Target, a phage abortive infection protein from Mucilaginibacter (possibly a single domain of it): MESNQIAWLTSLAGLAGALLTQLMTGLFSYVNDRRKQQLDLQKDYRNKRTEIGENFYFMNGELMAMIKKNIAYWHTRLDYRSDAALNFLRQEMDRLDAYQTKLHNENWKYNLIGIYFDTPYDFGEMLEDNKRSHELYLKVLDQSDIIRRTLPQERDDLYPEYQAALKRLCEHYQLIYEKMGTNMKAVKSALVAGFEL

Starting binder, a 123-residue nanobody (VHH): QVQLVETGGGLVQPGGSLRLSCTASGFTVSDYVMNWVRQAPGKGLEWLSGINHKNGFTYYVDSVKGRFTISRDNAKNTLYLQMNSLQPDDTAVYFCARIRFLKGKSGDAEIYWGQGTQVTVSS

A model of the two together, with the target as the first chain:
């Protein structure tokens, strides 16, 4: 009887099948582990993105409110000529400038918005516009200082340049305010859509 | 087919430096926001740095700001992370990631990342 040869061939076929099964099991395990890792990363991304978006919405809204308040003061002030009015406007501009500086330097979540959201007003454009805001602010300060150091009866010729500097700063901030508003809308829409999942 | 391959990890002493590379295929790195993330043993995912495709601006979390530098070489289609002043708590698997916001959808992103590269900082 040649049943030993048949048994040997059956044993070899069984070994080959076991090796193939072991390779397929390893491949399935690798694919499943990779898929789980991908789902975990998606979840971690969504969580981080929500945190960044909510922080941006709050901080950007606060900055927009400060900008609008300053624009209102500058547009509605009837007399820029008193020392009290010059001091008030200076203090409000200093507060706004300090808040912008603190936000951009210290709030890393605010600074990361461009990584997590497709904002119409790019963070790089925002930084360039804020640099221009600071330059215009310094020109207003220079004119204010000249006026404050001049005798009151000699100030009349200086106010047109001061008012022109204020107008340029206000117009620039109005454009920034409108651009920041487009970012608020985009981030809000993205966050709301995320909750519908 | 989109693929990202991270290289350059290894063992380094505290205070040392490493440069990680992420070679992309199936897409152009300068068309997307590219990121570095890491996962320490037993810890969650930590986003470290990104580079904006439109203006090339770079972003860093505070824990790595001043020590790590993200960059890209568009000719080589490669993203880099230069890591200086490494400390033991920088030990992690490092991934590069491509993120694309889906048009008309909010809260969703298409994320592609590689297998990662191990960085171990030990005496």
């Amino acid at each position: 009887m040649e049943s030993n040869q048949i048994a040997w061939l059956t044993s070899l076929a069984g070994l080959a099948g076991a090796l193939l099964t072991q390779l397929m099991t390893g491949l399935f395990s690798y694919v499943n582990d990779r898929r789980k890792q991908q789902l975990d990363l998606q979840k971690d991304y969504r969580n981080k993105r929500t945190e960044i978006g909510e922080n941006f919405y709050f901080m950007n809204g606060e900055l927009m409110a400060m900008i609008k308040k300053n624009i209102a003061y500058w547009h509605t002030r009837l007399d820029y000529r008193s020392d009290a009015a010059l001091n008030f406007l200076r203090q409000e501009m200093d507060r706004l400038d300090a808040y912008q500086t603190k936000l951009h330097n210290e709030n890393w979540k605010y600074n990361l918005i461009g990584i997590y959201f497709d904002t119409p007003y790019d963070f790089g454009e925002m930084l360039e516009d804020n640099k221009r805001s600071h330059e215009l602010y310094l020109k207003v300060l220079d004119q204010s200082d000249i006026i404050r150091r001049t005798l009151p009866q000699e100030r009349d010729d200086l106010y047109p340049e001061y008012q022109a500097a204020l107008k340029r700063l206000c117009e620039h901030y109005q454009l920034i305010y409108e651009k920041m508003g487009t970012n608020m809308k985009a981030v809000k829409s993205a966050l709301v859509a995320g909750f519908e999942l | 087919q989109v693929q990202l391959v991270e290289t350059g990890g290894g063992l380094v002493q505290p205070g040392g430096s490493l440069r990680l590379s992420c070679t992309a295929s199936g897409f152009t790195v300068s068309d997307y926001v590219m990121n570095w993330v890491r996962q320490a043993p037993g810890k969650g995912l930590e986003w470290l740095s990104g580079i904006n495709h439109k203006n090339g601006f770079t972003y860093y979390v505070d824990s790595v700001k001043g020590r790590f530098t993200i960059s890209r070489d568009n000719a080589k289609n490669t993203l880099y992370l230069q890591m200086n002043s490494l400390q033991p708590d920088d030990t992690a698997v490092y991934f590069c990631a491509r993120i694309r916001f889906l048009k008309g959808k909010s809260g969703d992103a298409e994320i592609y990342w590689g297998q990662g590269t191990q960085v171990t900082v030990s005496s």

The site was mostly helical. One target helix presented Arg34, Gln37, Gln38, Leu41, Gln42, Tyr45, Arg46 and Arg49 to the binder's CDR3 loop and framework. A second stretch of the target, including Leu112, Ile115, Phe123 and Leu127 along with the acidic loop residues Asp118 and Asp122, faced CDR2. Numbering is sequential along each chain and follows no antibody scheme.

All structures and effects on binding described here were computed, not measured. Each design was made from, and compared with, the best sequence so far, called the parent sequence.

Ser106Gly left predicted affinity about the same. In CDR3, Ser106 had only grazed target Ala193 and Gly194, whereas the glycine formed a backbone-to-backbone hydrogen bond with Gly194. Glycine allows a loop more conformations, and the cost of ordering a looser loop may have offset the new bond. The starting binder remained the parent sequence.

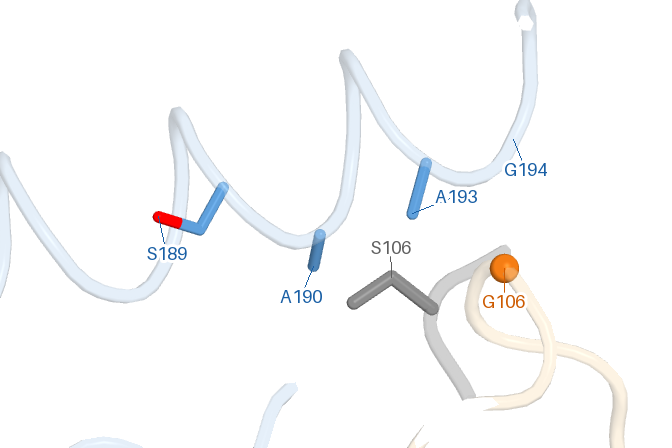
Ser106Gly beside target Ser189, Ala190, Ala193 and Gly194, with the old side chain gray, the new residue orange and target residues blue. Only one of the repeated predictions is pictured each time, with dashes for its possible hydrogen bonds; only those that persist from model to model count as bonds in the text.

Following Asn55Ser + Leu102Ile + Ser106Gly, the complex was predicted to be more stable. In CDR2, Ser55 kept the hydrogen bond that asparagine had made to target Asp122. Binder position 102 had no lasting contact before or after, and Gly106 only brushed target Arg49, Ala190 and Ala193. The new interactions lay elsewhere: binder Trp47 met target Leu41, binder Lys54 hydrogen-bonded to the backbone of target Thr119, and the backbone of binder Gly107 bonded to target Arg49. The loops may have settled more favorably, though no single edit could be credited. This design became the parent sequence.

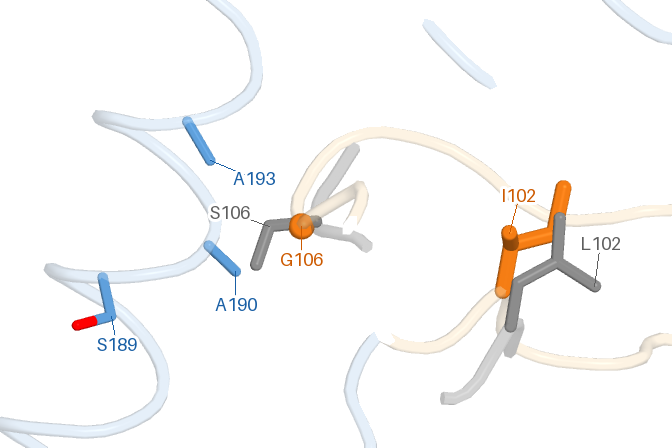
Ser106Gly and Leu102Ile, with target Ser189, Ala190 and Ala193.

The Phe57Leu + Asp108Ile + Ile111Thr variant, modelled with the target, was seemingly a far weaker binder. In the parent sequence, Phe57 lay against target Phe123, Gly124 and Leu127, and Asp108 formed a salt bridge with target Arg46. Binder Ile111 rested on target Leu41, Gln42 and Tyr45, with a backbone hydrogen bond to Gln38. The variant could not be placed reliably. Loss of the charge, of nonpolar surface or of both could have been responsible, and the edits were dropped.

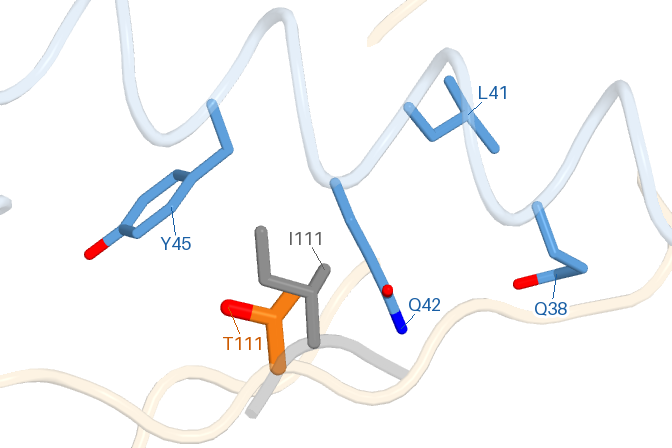
Ile111Thr, with target Gln38, Leu41, Gln42 and Tyr45.

Ile111Trp probably impaired binding severely, according to the prediction. Isoleucine had fitted against target Leu41, Gln42 and Tyr45, on neighboring turns of the helix, and no dependable bound arrangement emerged with tryptophan. Both residues are hydrophobic, so the size and shape of the indole ring were the likelier problem.

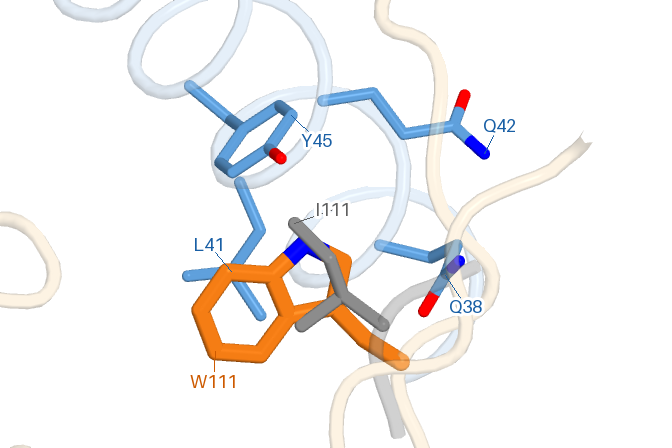
Ile111Trp beside target Gln38, Leu41, Gln42 and Tyr45.

Asp108Gln pushed predicted binding sharply downward. The binder's aspartate had paired with target Arg46, and with glutamine the binder's position became uncertain. Glutamine can still form hydrogen bonds, but it is longer and neutral, which suggested that polarity alone could not replace a negative charge facing this arginine.

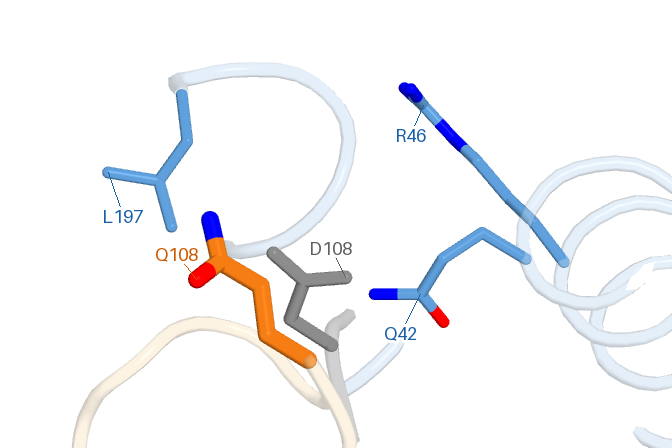
Asp108Gln, with target Gln42, Arg46 and Leu197.

Ser55Pro made the nanobody bind far worse in the model. Ser55 had hydrogen-bonded to target Asp122, as had the asparagine before it, while the proline variant gave no trustworthy complex. Proline has no hydrogen-bond donor on its side chain or backbone, and it restricts loop geometry. Either property could have disturbed CDR2 next to this acidic target loop.

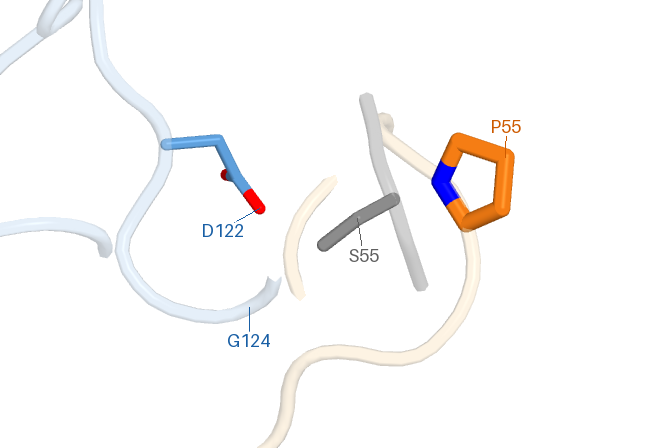
Ser55Pro laid onto the parent sequence's pose, with target Asp122 and Gly124.

Ile99Phe + Gly106Tyr + Ile111Asp greatly lowered predicted affinity. Binder Ile99 and Ile111 had both leaned on target Tyr45, while Gly106 had sat at the fringe of the interface. No clear binding mode remained. The edits added aromatic bulk to CDR3 and put a charge where the binder had covered target Leu41 and Tyr45. Crowding and charge burial were both plausible costs, but could not be separated.

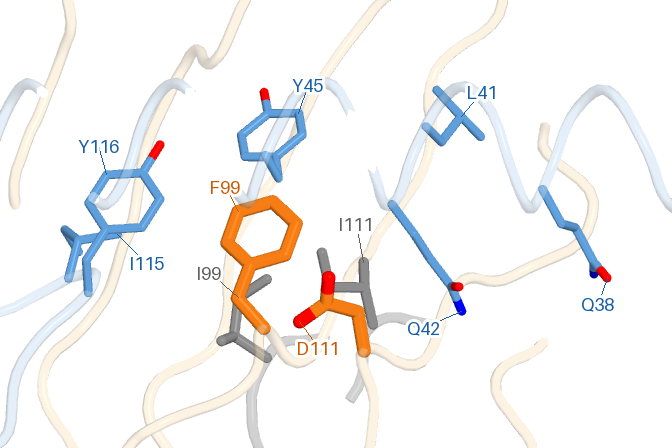
Ile111Asp and Ile99Phe, with target Gln38, Leu41, Gln42, Tyr45, Ile115 and Tyr116.

Following Thr58Ile + Arg100Gln + Lys103Pro, the modelled complex was less stable. None of these binder positions touched the target consistently, before or after. Even so, binder Trp47 lost its contact with target Leu41, and binder Lys54 and Ser55 lost their hydrogen bonds to target Thr119 and Asp122, respectively. The effect was presumably indirect, perhaps through altered loop shape, and the parent sequence was kept.

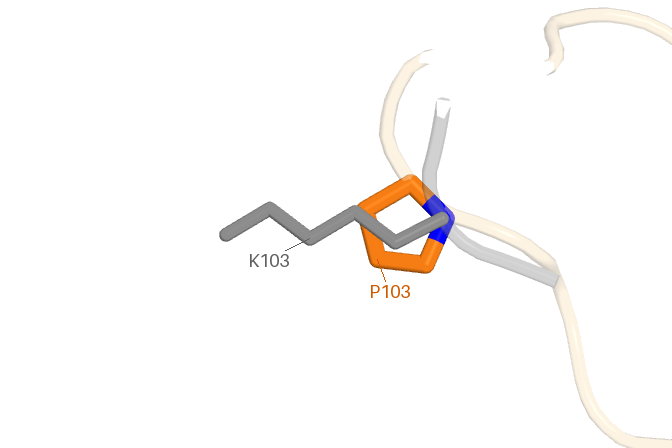
Lys103Pro, with no target residue near enough to be drawn.

Modelled in complex with the target, the Ile111Met variant appeared to be a weaker binder. Methionine retained the backbone hydrogen bond to target Gln38 and the packing against Leu41, Gln42 and Tyr45. However, binder Trp47 came away from target Leu41 and Tyr45, and binder Phe101 from target Tyr116. A flexible, unbranched chain could thus reach the same partners, but may have supported the surrounding interface less well than isoleucine.

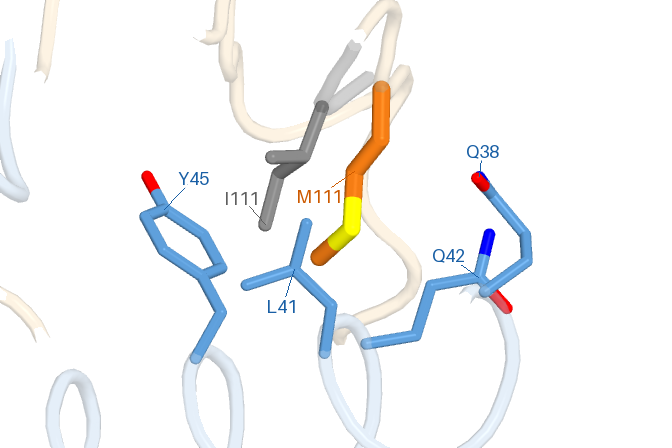
Ile111Met, with target Gln38, Leu41, Gln42 and Tyr45.

Gly107Leu + Asp108Ser + Ile111Val was predicted to impair binding severely. In the parent sequence, the backbone of Gly107 bonded to target Arg49, Asp108 paired with target Arg46, and Ile111 covered the patch around target Leu41. The variant had no reliable placement. Removing the acid was a plausible cause given Asp108Gln, although added bulk at 107 and a shorter side chain at 111 may also have mattered.

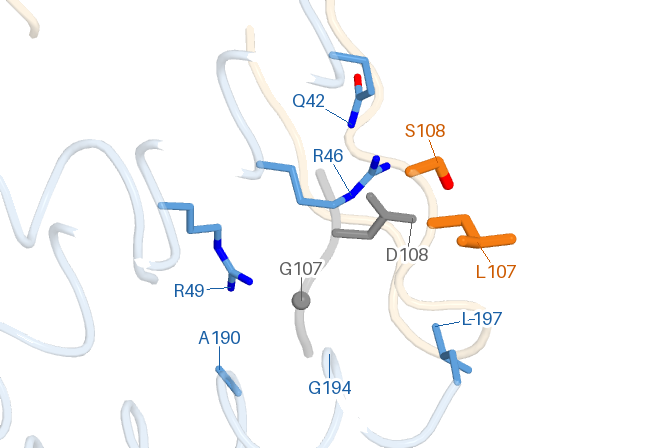
Gly107Leu and Asp108Ser laid onto the parent sequence's pose, with target residues including Gln42, Arg46 and Arg49.

Arg100Gln + Asp108Gly + Ile111Val drove computed binding steeply downward. Binder Arg100 had made no persistent contact, but the other edits removed the partner of target Arg46 and trimmed the side chain lying on target Leu41 and Tyr45. The resulting complex was too uncertain to interpret. Because valine at 111 again came with the loss of Asp108, its own effect remained unknown.

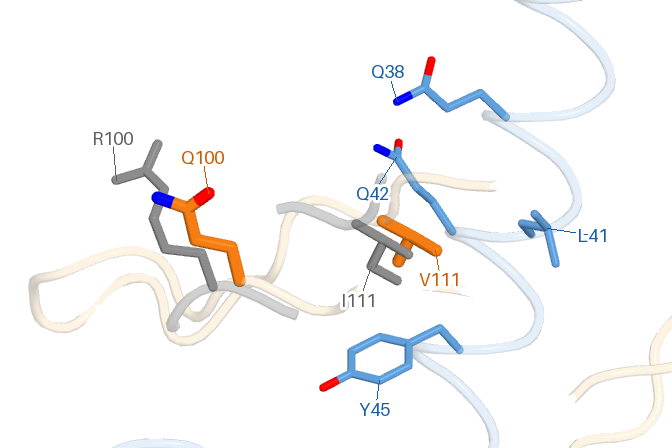
Ile111Val and Arg100Gln, with target Gln38, Leu41, Gln42 and Tyr45.

With Gly50Arg + Gly107Asn + Ile111Asn, the nanobody was expected to bind far worse. Binder Gly50 had lightly touched target Ile115, and binder Gly107 had bonded through its backbone to target Arg49. The model found no convincing fit for the variant. A long, charged side chain near target Ile115, a less flexible CDR3, or a polar amide facing target Leu41 and Tyr45 could each have contributed.

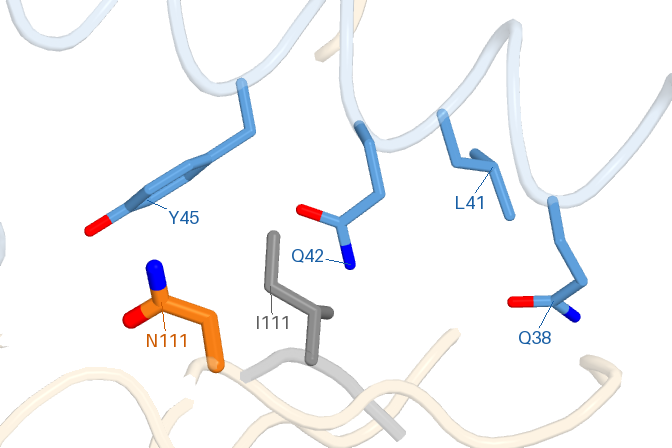
Ile111Asn beside target Gln38, Leu41, Gln42 and Tyr45.

Tyr59Asp lowered predicted affinity by a large margin. This CDR2 tyrosine had spread across target Asn111, Leu112, Gly114, Ile115 and Phe123, and with aspartate the binder had no well-defined position. A short, charged side chain probably could not cover this largely nonpolar patch, and would be costly to strip of water there.

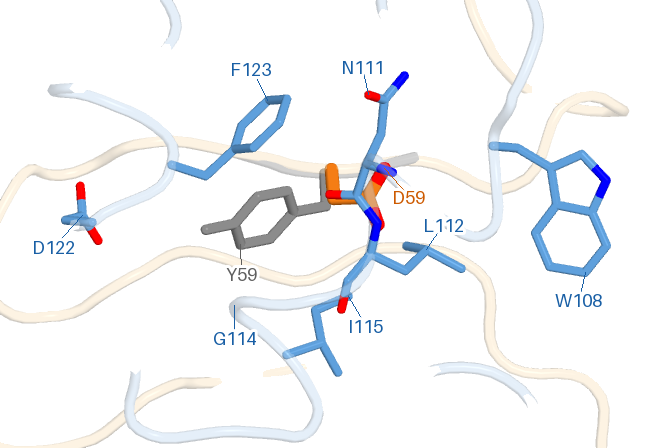
Tyr59Asp laid onto the parent sequence's pose, with target residues including Asn111, Leu112, Ile115 and Phe123.

Following Val33Met + Gly50Val + Gly107His, the complex was computed to be less stable. Binder Val33, in CDR1, had rested on target Ile115 with binder Gly50 close by, while Gly107 had supplied the backbone bond to target Arg49. All three replacements were larger, so crowding was a reasonable guess, but the variant's placement was too doubtful to confirm it.

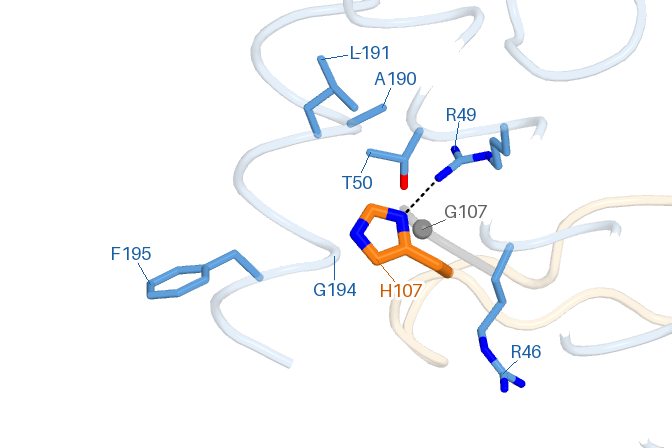
Gly107His, with target residues including Arg46, Arg49, Ala190 and Gly194.

The modelled Ile111Gln variant was seemingly a much weaker binder. Isoleucine's packing on target Leu41, Gln42 and Tyr45 gave way to a complex that could not be defined with confidence. Glutamine is close in size to methionine, which had kept those contacts at a smaller cost. The comparison suggested that polarity at 111 carried a penalty beyond the loss of isoleucine's shape.

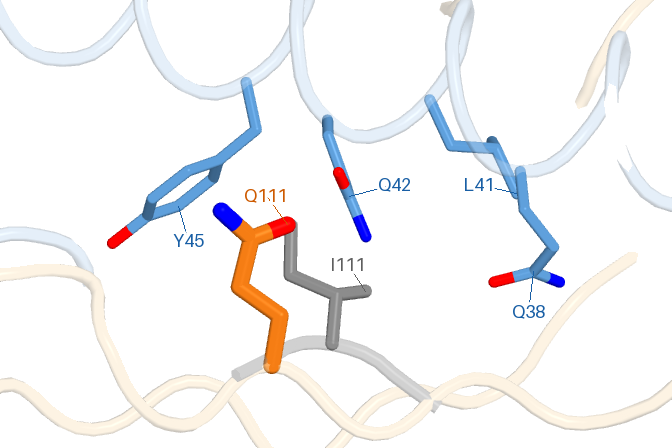
Ile111Gln, with target Gln38, Leu41, Gln42 and Tyr45.

Gly50Tyr probably impaired binding greatly, judging by the model. The binder's glycine had only skimmed target Ile115, and tyrosine yielded no credible bound arrangement. Light contact need not mean spare room: the ring may have crowded the target or the binder's own neighboring residues. That reading also fitted the combined designs carrying arginine or valine here.

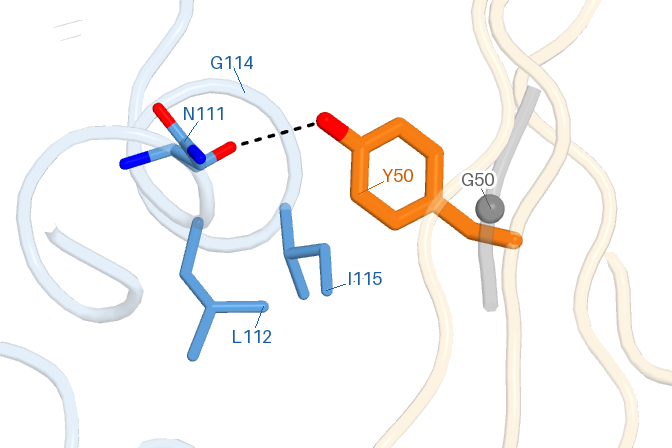
Gly50Tyr, with target Asn111, Leu112, Gly114 and Ile115.

Ala109Val pushed predicted binding strongly upward. In CDR3, alanine had made a backbone hydrogen bond to target Gln42 and touched Tyr45. Valine kept both interactions and also packed against target Gln42 and Arg46, its extra methyl groups probably filling space along the helix. The binder shifted as well, bringing its Leu45, Ile99 and Phe101 against target Gln37, Leu41 and Arg49, respectively. Meanwhile binder Trp47 left target Leu41 and Tyr45, and binder Phe101 left target Tyr116. Ile111Met had lost those same contacts, so their loss alone did not decide an outcome. This design became the parent sequence.

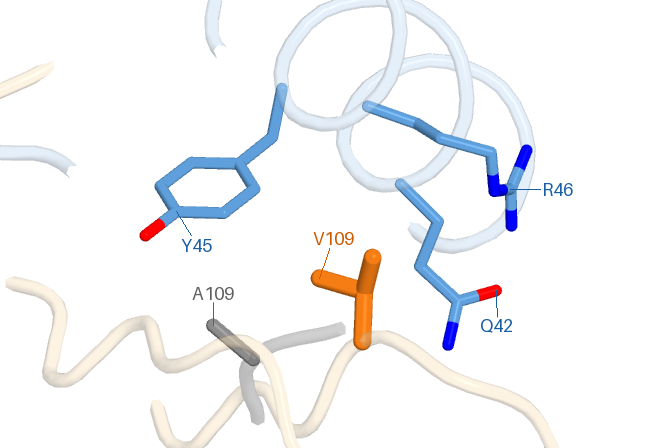
Ala109Val, with target Gln42, Tyr45 and Arg46.

Val109Gln made the nanobody bind far worse in the prediction. Valine had nestled among target Gln42, Tyr45 and Arg46, whereas the glutamine variant could not be positioned with any certainty. Together with the alanine result, this pointed to a shallow space suited to a compact nonpolar group, with glutamine too long, too polar or both. Valine was retained.

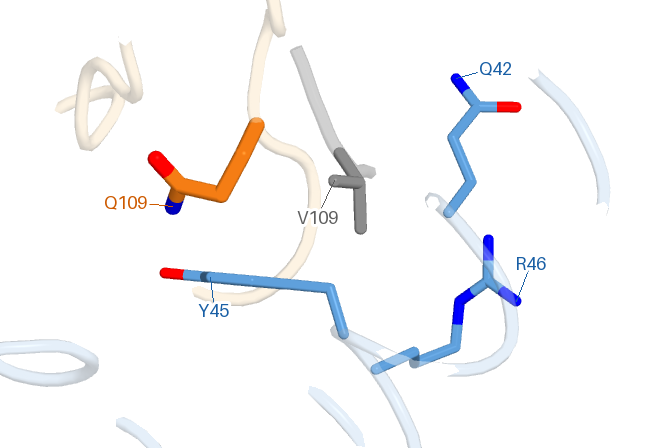
Val109Gln laid onto the parent sequence's pose, with target Gln42, Tyr45 and Arg46.

The best design overall carried Asn55Ser + Leu102Ile + Ser106Gly + Ala109Val. It was predicted to bind far better than the starting binder, and its interface was modelled with moderate confidence.

Final sequence: QVQLVETGGGLVQPGGSLRLSCTASGFTVSDYVMNWVRQAPGKGLEWLSGINHKSGFTYYVDSVKGRFTISRDNAKNTLYLQMNSLQPDDTAVYFCARIRFIKGKGGDVEIYWGQGTQVTVSS

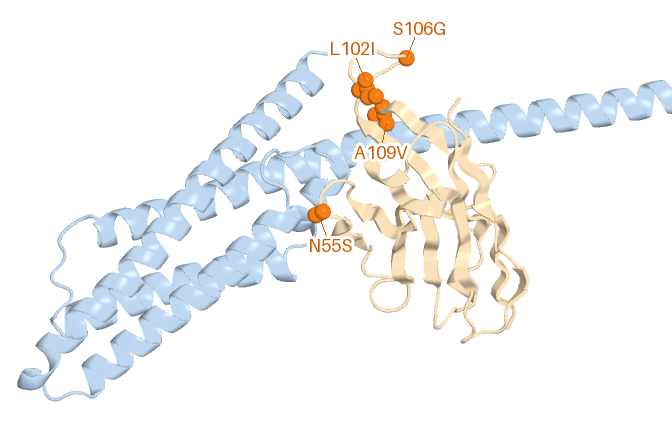
The whole final complex, with the target pale blue, the binder pale orange and the side chains that differ from the start as orange spheres.

Along the target helix from Arg34 to Arg49, the predictions favored compact, branched, nonpolar side chains in CDR3 next to an acid. Valine was the best residue tried at binder position 109, against target Gln42, Tyr45 and Arg46. Isoleucine was the best at 111, against target Leu41 and Gln42, and aspartate at 108, opposite target Arg46. Binder Ile99 and Phe101 extended this face in the final model, as did framework Gln39, Leu45, Trp113 and Gly114, although none of these was tested alone.

On the other half of the site, the favored binder laid aromatic rings on nonpolar surface, with Tyr59 on target Leu112 and Ile115 and Phe57 on target Phe123 and Leu127. Of the two, only Tyr59 was edited in isolation. The target's acidic loop was met by a small hydrogen-bond donor at binder position 55, facing Asp122, and by the unedited binder Lys54, which formed a salt bridge with target Asp118.

The predictions argued against removing the charge at binder position 108, placing polar or bulky side chains at 111, or putting a long polar one at 109. They also disfavored an acid at 59, proline at 55 and bulk at 50. Keeping Gly107 looked prudent too, though it was only ever replaced alongside other edits.